Target, an ANTAR domain-containing protein from Streptomyces: MRAENAWLRRALAGRPVIDQARGILMATAECTAEQAWYILRQTSQHANRKVREVAGEVVADATGTVPPGPVRTHLREAVRRHRAARREAS

Starting binder, a 92-residue minibinder: SLSKKELKKRRKDMKKMLKLANEAADEKDPKKAYKILKKLEKIAKKYGLEPFQRLLKIAKKIIEKGEKLSFRIRMDIYIMVEWALEDLEDEE

Predicted structure:
């Protein structure tokens, strides 16, 4: 019961940064919220980082304070794949 | 109190949980999604992950009513798996 409450609280605490990152990607990559979630998961898997950590770096990158790193590289690659798929569907 | 064999099996189950969560995130067919949820529920029960078990029961009931899982529920399943894995890793 006590461990259950802490776990649930932590899961809920991680949702705001993920929602923020999805909003940033929707604007910058011109995608839907579901597509932004896919981009974050692909980046997370390729960078071997948790999706909430990838989301944190997306938010930090939007402020211009993130140094280059593997998450940024994988994010740009995932966005490129999304844009290519979008052009093909047009 | 965890043997080397039990730790290896636990890590295999953790990898399987993440794989299943990722499959569920993209699965729109309710029959296939239901099978994934049952596999996740078995692991969640084995490791006593009660909040995750509760979410999985809700998701299964939605499909049993003939409905599809919303994008938001599929996203929440993935997020809870990441926290469950962190809890299990911390116990090692």
């Amino acid at each position: 019961m006590r461990a259950e409450n802490a776990w649930l609280r932590r899961a809920l605490a991680g949702r705001p940064v993920i929602d923020q990152a999805r909003g940033i990607l929707m604007a910058t990559a011109e995608c839907t919220a579901e597509q932004a979630w896919y981009i974050l998961r692909q980046t997370s898997q390729h960078a071997n980082r948790k999706v909430r950590e990838v989301a944190g770096e997306v938010v930090a990158d939007a402020t211009g304070t993130v140094p280059p790193g593997p998450v940024r590289t994988h994010l740009r690659e995932a966005v490129r794949r999304h844009r290519a798929a979008r052009r093909e569907a047009s | 109190s965890l043997s080397k064999k039990e730790l290896k099996k636990r890590r295999k189950d953790m990898k399987k949980m993440l794989k299943l969560a990722n499959e569920a995130a993209d699965e729109k067919d309710p029959k296939k999604a239901y099978k994934i949820l049952k596999k996740l529920e078995k692991i969640a029960k084995k490791y006593g992950l009660e909040p995750f078990q509760r979410l999985l029961k809700i998701a299964k009931k939605i499909i049993e009513k003939g409905e599809k899982l919303s994008f938001r529920i599929r996203m929440d399943i993935y997020i809870m798996v990441e926290w469950a894995l962190e809890d299990l890793e911390d116990e090692e």

The site is mostly helical. On the target it includes the aromatic W7 and W37, the aliphatic L12, I18 and V51, the acidic E4, D19 and E34, and many basic residues: R10, R15, R22, R41, K50 and R52. The binder meets it mainly with helix 4, with help from helices 1 and 3. Every structure and binding outcome here comes from computation, and nothing has been measured.

## Y78D

What happens when the binder's Y78, in helix 4, becomes aspartate? Predicted binding is far weaker. The tyrosine lies against target W37, R41 and V51, whereas the mutant cannot be placed reliably on the target. A short, charged side chain probably cannot replace the ring's broad surface, even with an arginine nearby.

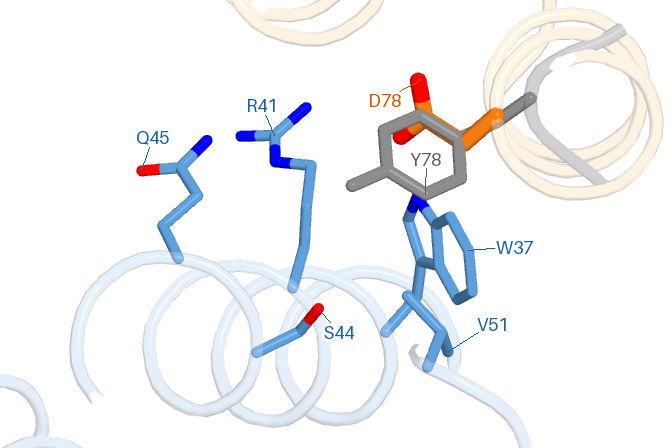
Y78D near target W37, R41 and V51, with the old side chain gray, the new one orange and target residues blue. Only one of the repeated predictions is pictured each time, with dashes for its possible hydrogen bonds; the text counts only contacts that most of the models share.

## W83F

How does the binder fare with W83F, further along helix 4? Predicted affinity holds steady. Phenylalanine keeps the contacts with target W7, R10, A11 and R52 and adds G14, while a backbone hydrogen bond to W7 disappears. The smaller ring seems sufficient, but the starting design stays.

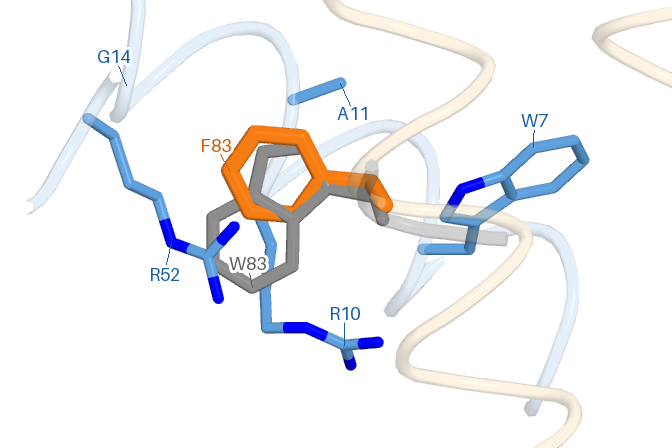
W83F with target W7, R10, A11, G14 and R52.

## F71W

What does a larger ring, F71W, do in helix 4? It is predicted to be harmless, with no gain. Both rings touch target R22, A33, E34 and W37. Nearby, binder R72 loses its salt bridge to target D19 and binder M75 loses contact with target R22, at no apparent net cost.

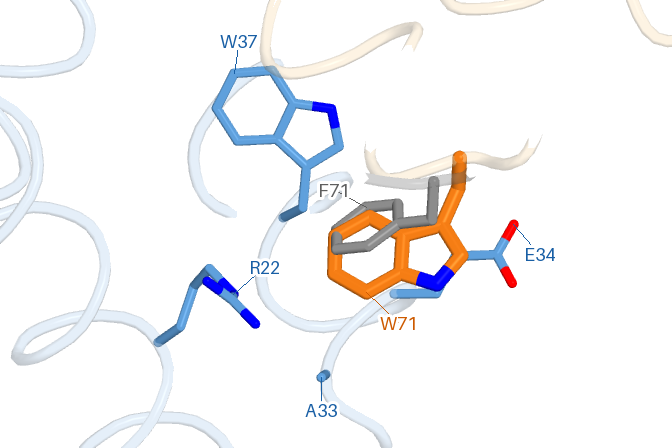
F71W beside target R22, A33, E34 and W37.

## E82D

Does shortening an acid in helix 4, E82D, matter? The candidate is level with the start by the score. Aspartate preserves the packing against target K50 and V51, the hydrogen bond to the V51 backbone and the salt bridge to R52. Either length evidently reaches these partners.

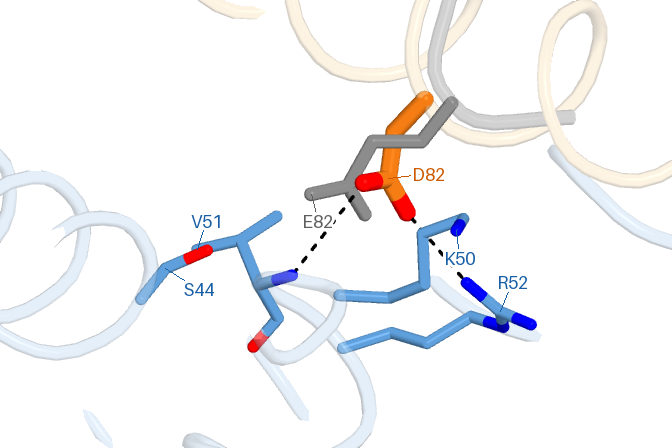
E82D with target K50, V51 and R52.

## R72D

What follows a charge reversal in helix 4, R72D? Predicted affinity rises, and this becomes the best design so far. The arginine pairs with target D19 but sits close to the like charges of target R15 and R22. Aspartate instead forms a salt bridge with R15, which binder M75 now also touches. Trading repulsion for attraction is the likely benefit.

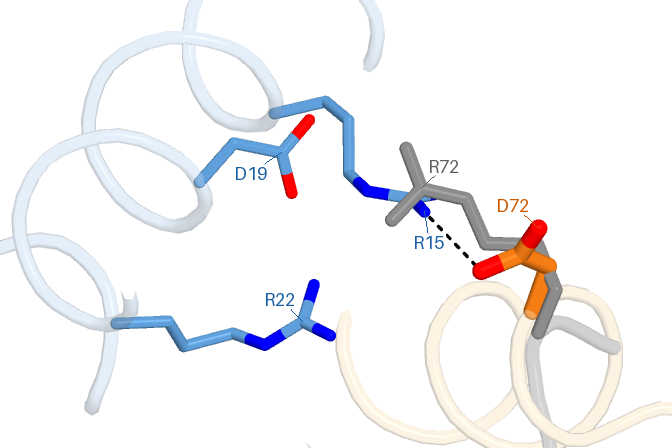
R72D among target R15, D19 and R22.

## F71M

With D72 in place, what is the effect of F71M? Predicted binding is essentially unchanged. Phenylalanine here touches target R22, E34 and W37, while methionine touches A33 and E34. Together with the tryptophan result, this suggests that the position accepts various large hydrophobic side chains. F71 stays.

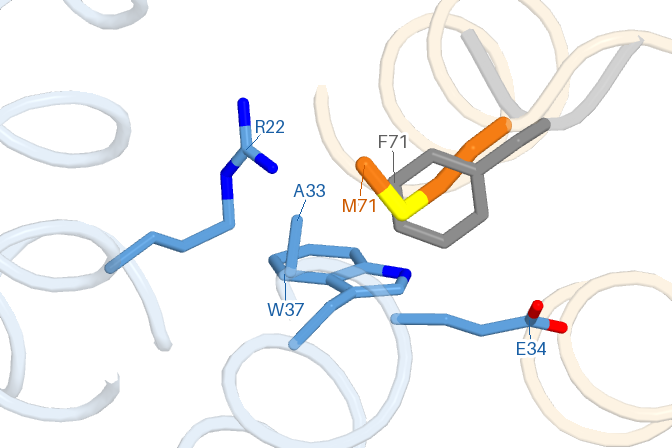
F71M near target R22, A33, E34 and W37.

## K28R

What about K28R, in a binder loop? It makes no real difference by the score and is not kept. Either positive side chain forms a salt bridge with target E34, so the charge may matter more than its carrier. Elsewhere, binder R54 gains a contact with target E4.

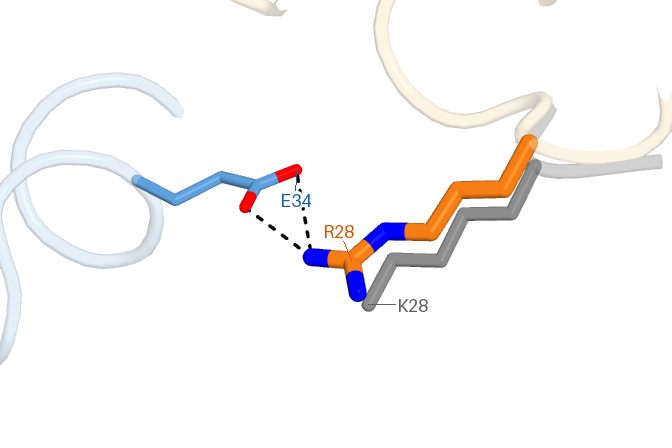
K28R and target E34.

## D76E

How does a longer acid, D76E, fare in helix 4? Predicted affinity barely moves, and D76 stays. Both acids pair with target R15, whose flexible side chain can presumably accommodate the extra methylene group.

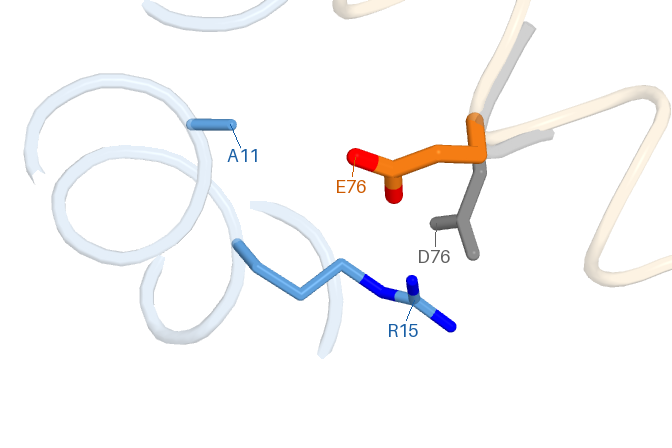
D76E beside target A11 and R15.

## D26K

What does reversing a charge in helix 1, D26K, do? It is predicted to be very harmful. Aspartate forms a salt bridge with target R41, and with lysine no dependable binding arrangement emerges. The mutation probably both removes an attraction and sets two positive charges against each other.

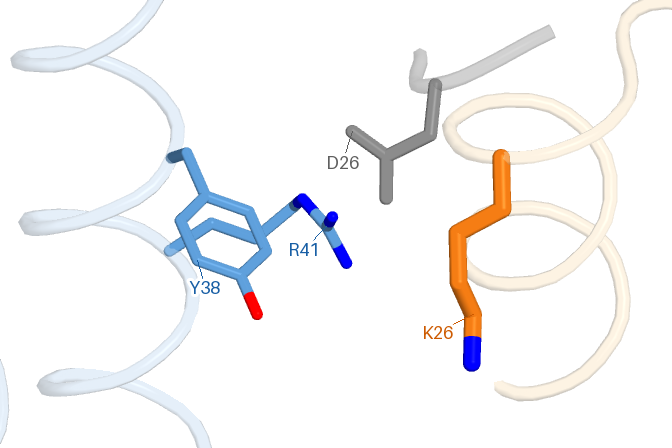
D26K near target Y38 and R41.

## E82P

How does the binder respond to E82P in helix 4? The candidate is far inferior by the score. Glutamate rests against target K50 and V51 and hydrogen-bonds to the V51 backbone, while the proline version has no trustworthy docked structure. Proline lacks the carboxylate that glutamate and aspartate share, and it also tends to distort helices. Either could be responsible.

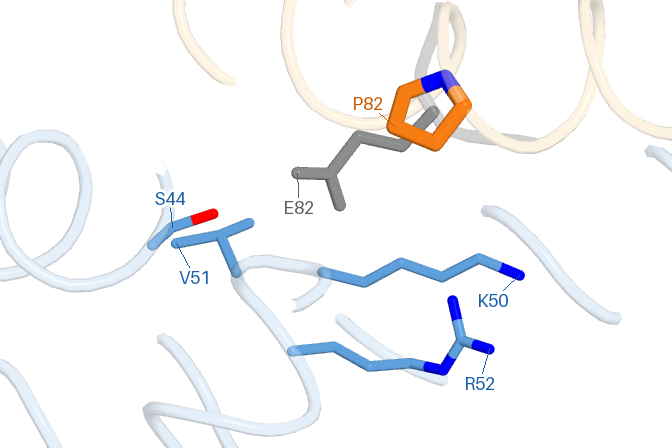
E82P with target K50, V51 and R52.

## D72W

What happens with an aromatic residue at binder position 72, D72W? Predicted affinity falls sharply. The acid that pairs with target R15 is gone, and the complex is no longer modelled with confidence. Arginine also lacks that pairing yet allows a bound model, so the rigid bulk of tryptophan may be an added problem.

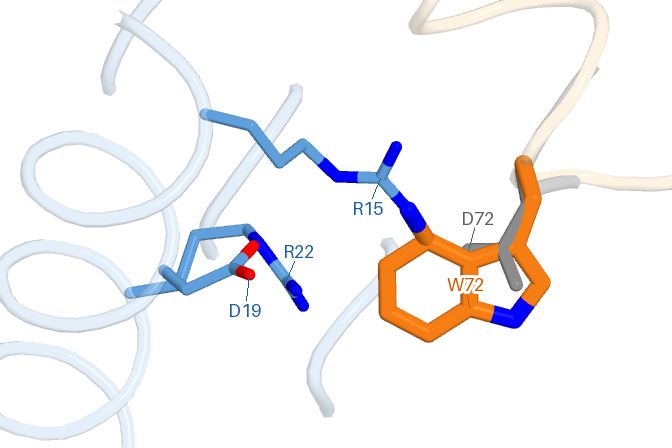
D72W among target R15, D19 and R22.

## M80A

What comes of trimming a side chain in helix 4, M80A? The mutation is predicted to strengthen binding, and it joins R72D in the best design so far. Methionine and alanine both touch target W7, so the contacts do not explain the gain. Alanine favors helices and may leave more room for the target's ring.

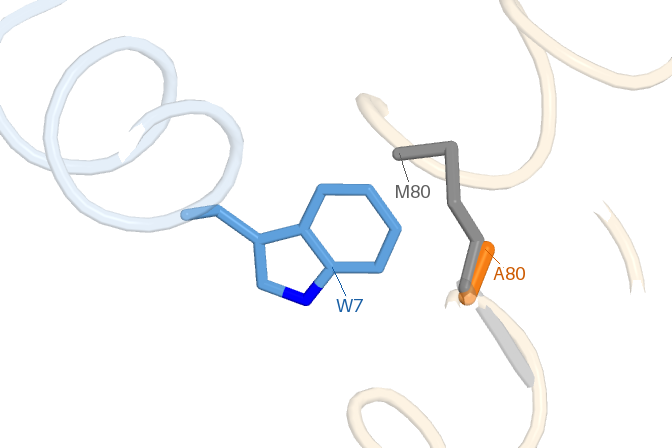
M80A beside target W7.

## E50K

Does the charge reversal E50K, in helix 3, change anything? Predicted binding is much the same, and the mutation is set aside. Binder E50 has no consistent target contact at this stage, and lysine only grazes target E4. Opposite charges probably offer little when they meet so loosely.

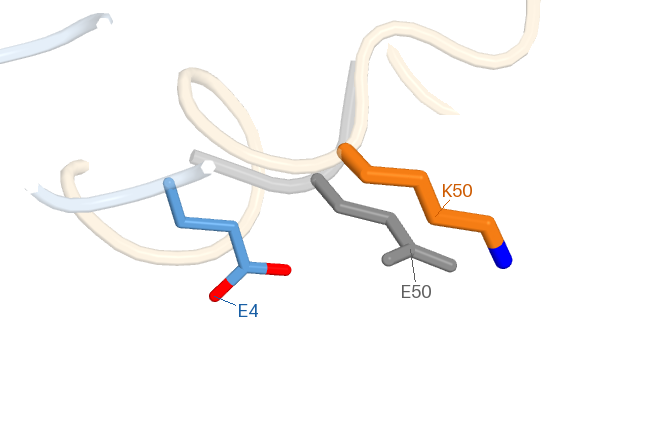
E50K and target E4.

## W83F with D72 and A80

How does W83F fare in the binder that now carries R72D and M80A? This time it is predicted to be helpful, and it is carried forward. Phenylalanine keeps target W7, R10 and A11 but gives up R52, while binder A84 gains contact with W7.

The smaller ring may let the helix settle against W7. Since the same mutation is neutral in the starting design, its value appears to depend on the rest of the binder. A80, one turn away, is a plausible influence, though its role is not tested separately.

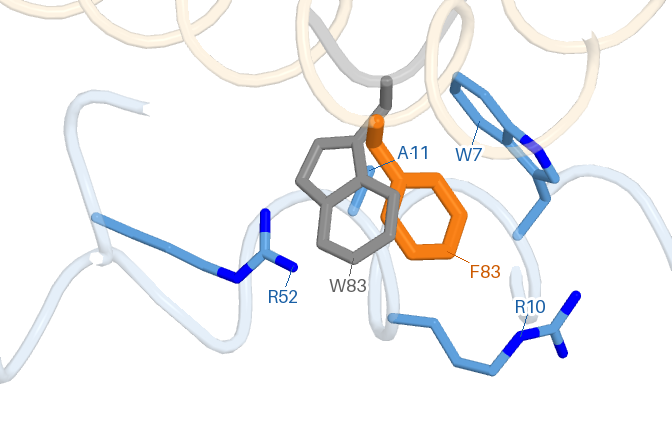
W83F with target W7, R10, A11 and R52.

## D87E

What does D87E do near the end of helix 4? The candidate ties with the best design so far by the score and is not adopted. Both acids hydrogen-bond to target W7. Glutamate also leans against that residue, apparently adding little.

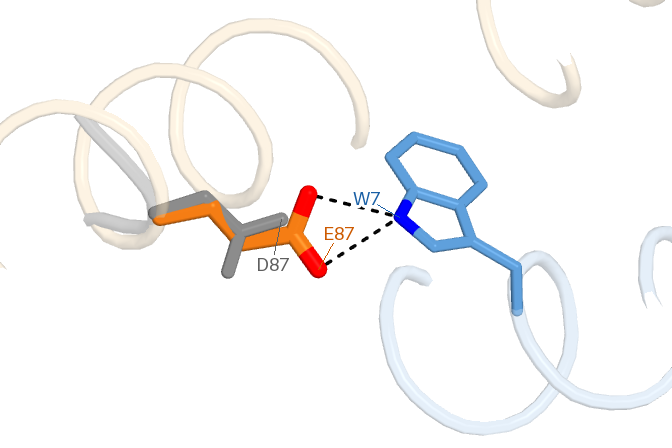
D87E beside target W7.

## I73L

Does the isomer swap I73L, in helix 4, have an effect? Predicted affinity stays about where it is, and I73 remains. Neither residue makes lasting contact with the target, which fits a position outside the interface.

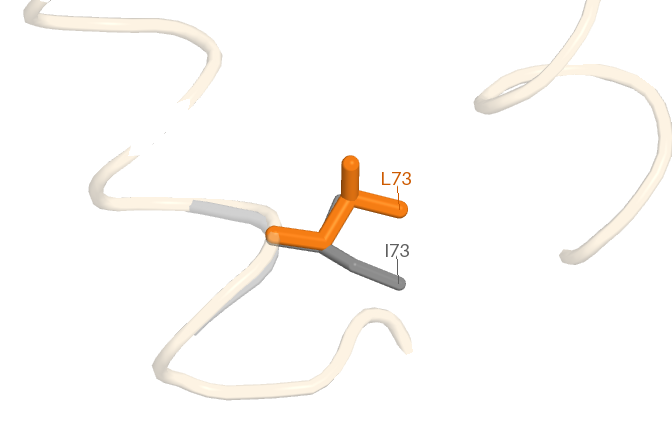
I73L, with no target residue close enough to be drawn.

## N22I

What results from the hydrophobic substitution N22I in helix 1? Predicted binding is weaker, so N22 stays. Asparagine hydrogen-bonds to target R41 and Q45, whereas isoleucine merely touches Q45.

Other contacts shift too. Binder A25 leaves target R41, binder K28 loses its salt bridge to target E34, and binder F71 loses target R22 while gaining Y38. The hydrogen bonds may help hold this side of the binder in position.

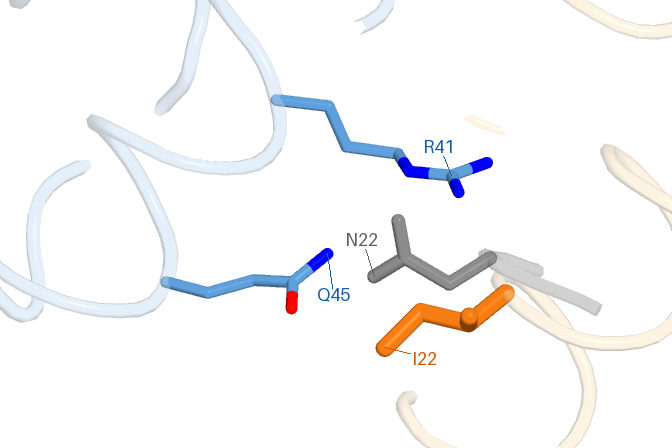
N22I with target R41 and Q45.

## What the target wants

The best design overall carries R72D, M80A and W83F. It is far superior to the start by the score, and its interface is predicted with confidence.

Final binder: SLSKKELKKRRKDMKKMLKLANEAADEKDPKKAYKILKKLEKIAKKYGLEPFQRLLKIAKKIIEKGEKLSFDIRMDIYIAVEFALEDLEDEE

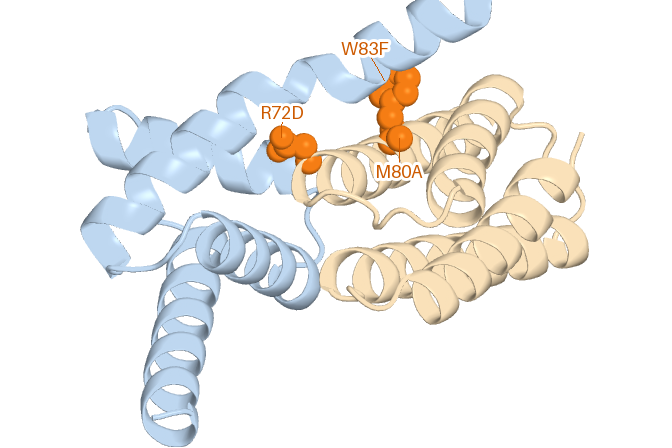
The whole final complex, with the target pale blue, the binder pale orange and the side chains that differ from the start as orange spheres.

The predictions favor acids facing the target's basic patches: binder D26 at target R41, and binder D72 and D76 at target R15. They also favor an acid at binder position 82, against the backbone of target V51. Either acid length serves at 76 and 82. The acidic target E34 pairs with binder R74 and with lysine or arginine at position 28.

Binder Y78 supplies a broad ring against target W37, R41 and V51, while position 71 accepts phenylalanine, tryptophan or methionine. Around target W7, the preferred combination is a small A80 with the moderately sized ring of F83. Binder position 22 is best left as asparagine, able to hydrogen-bond to target R41 and Q45.

The predictions argue against a positive charge at binder positions 26 or 72, tryptophan at 72, aspartate at 78, proline at 82 and isoleucine at 22.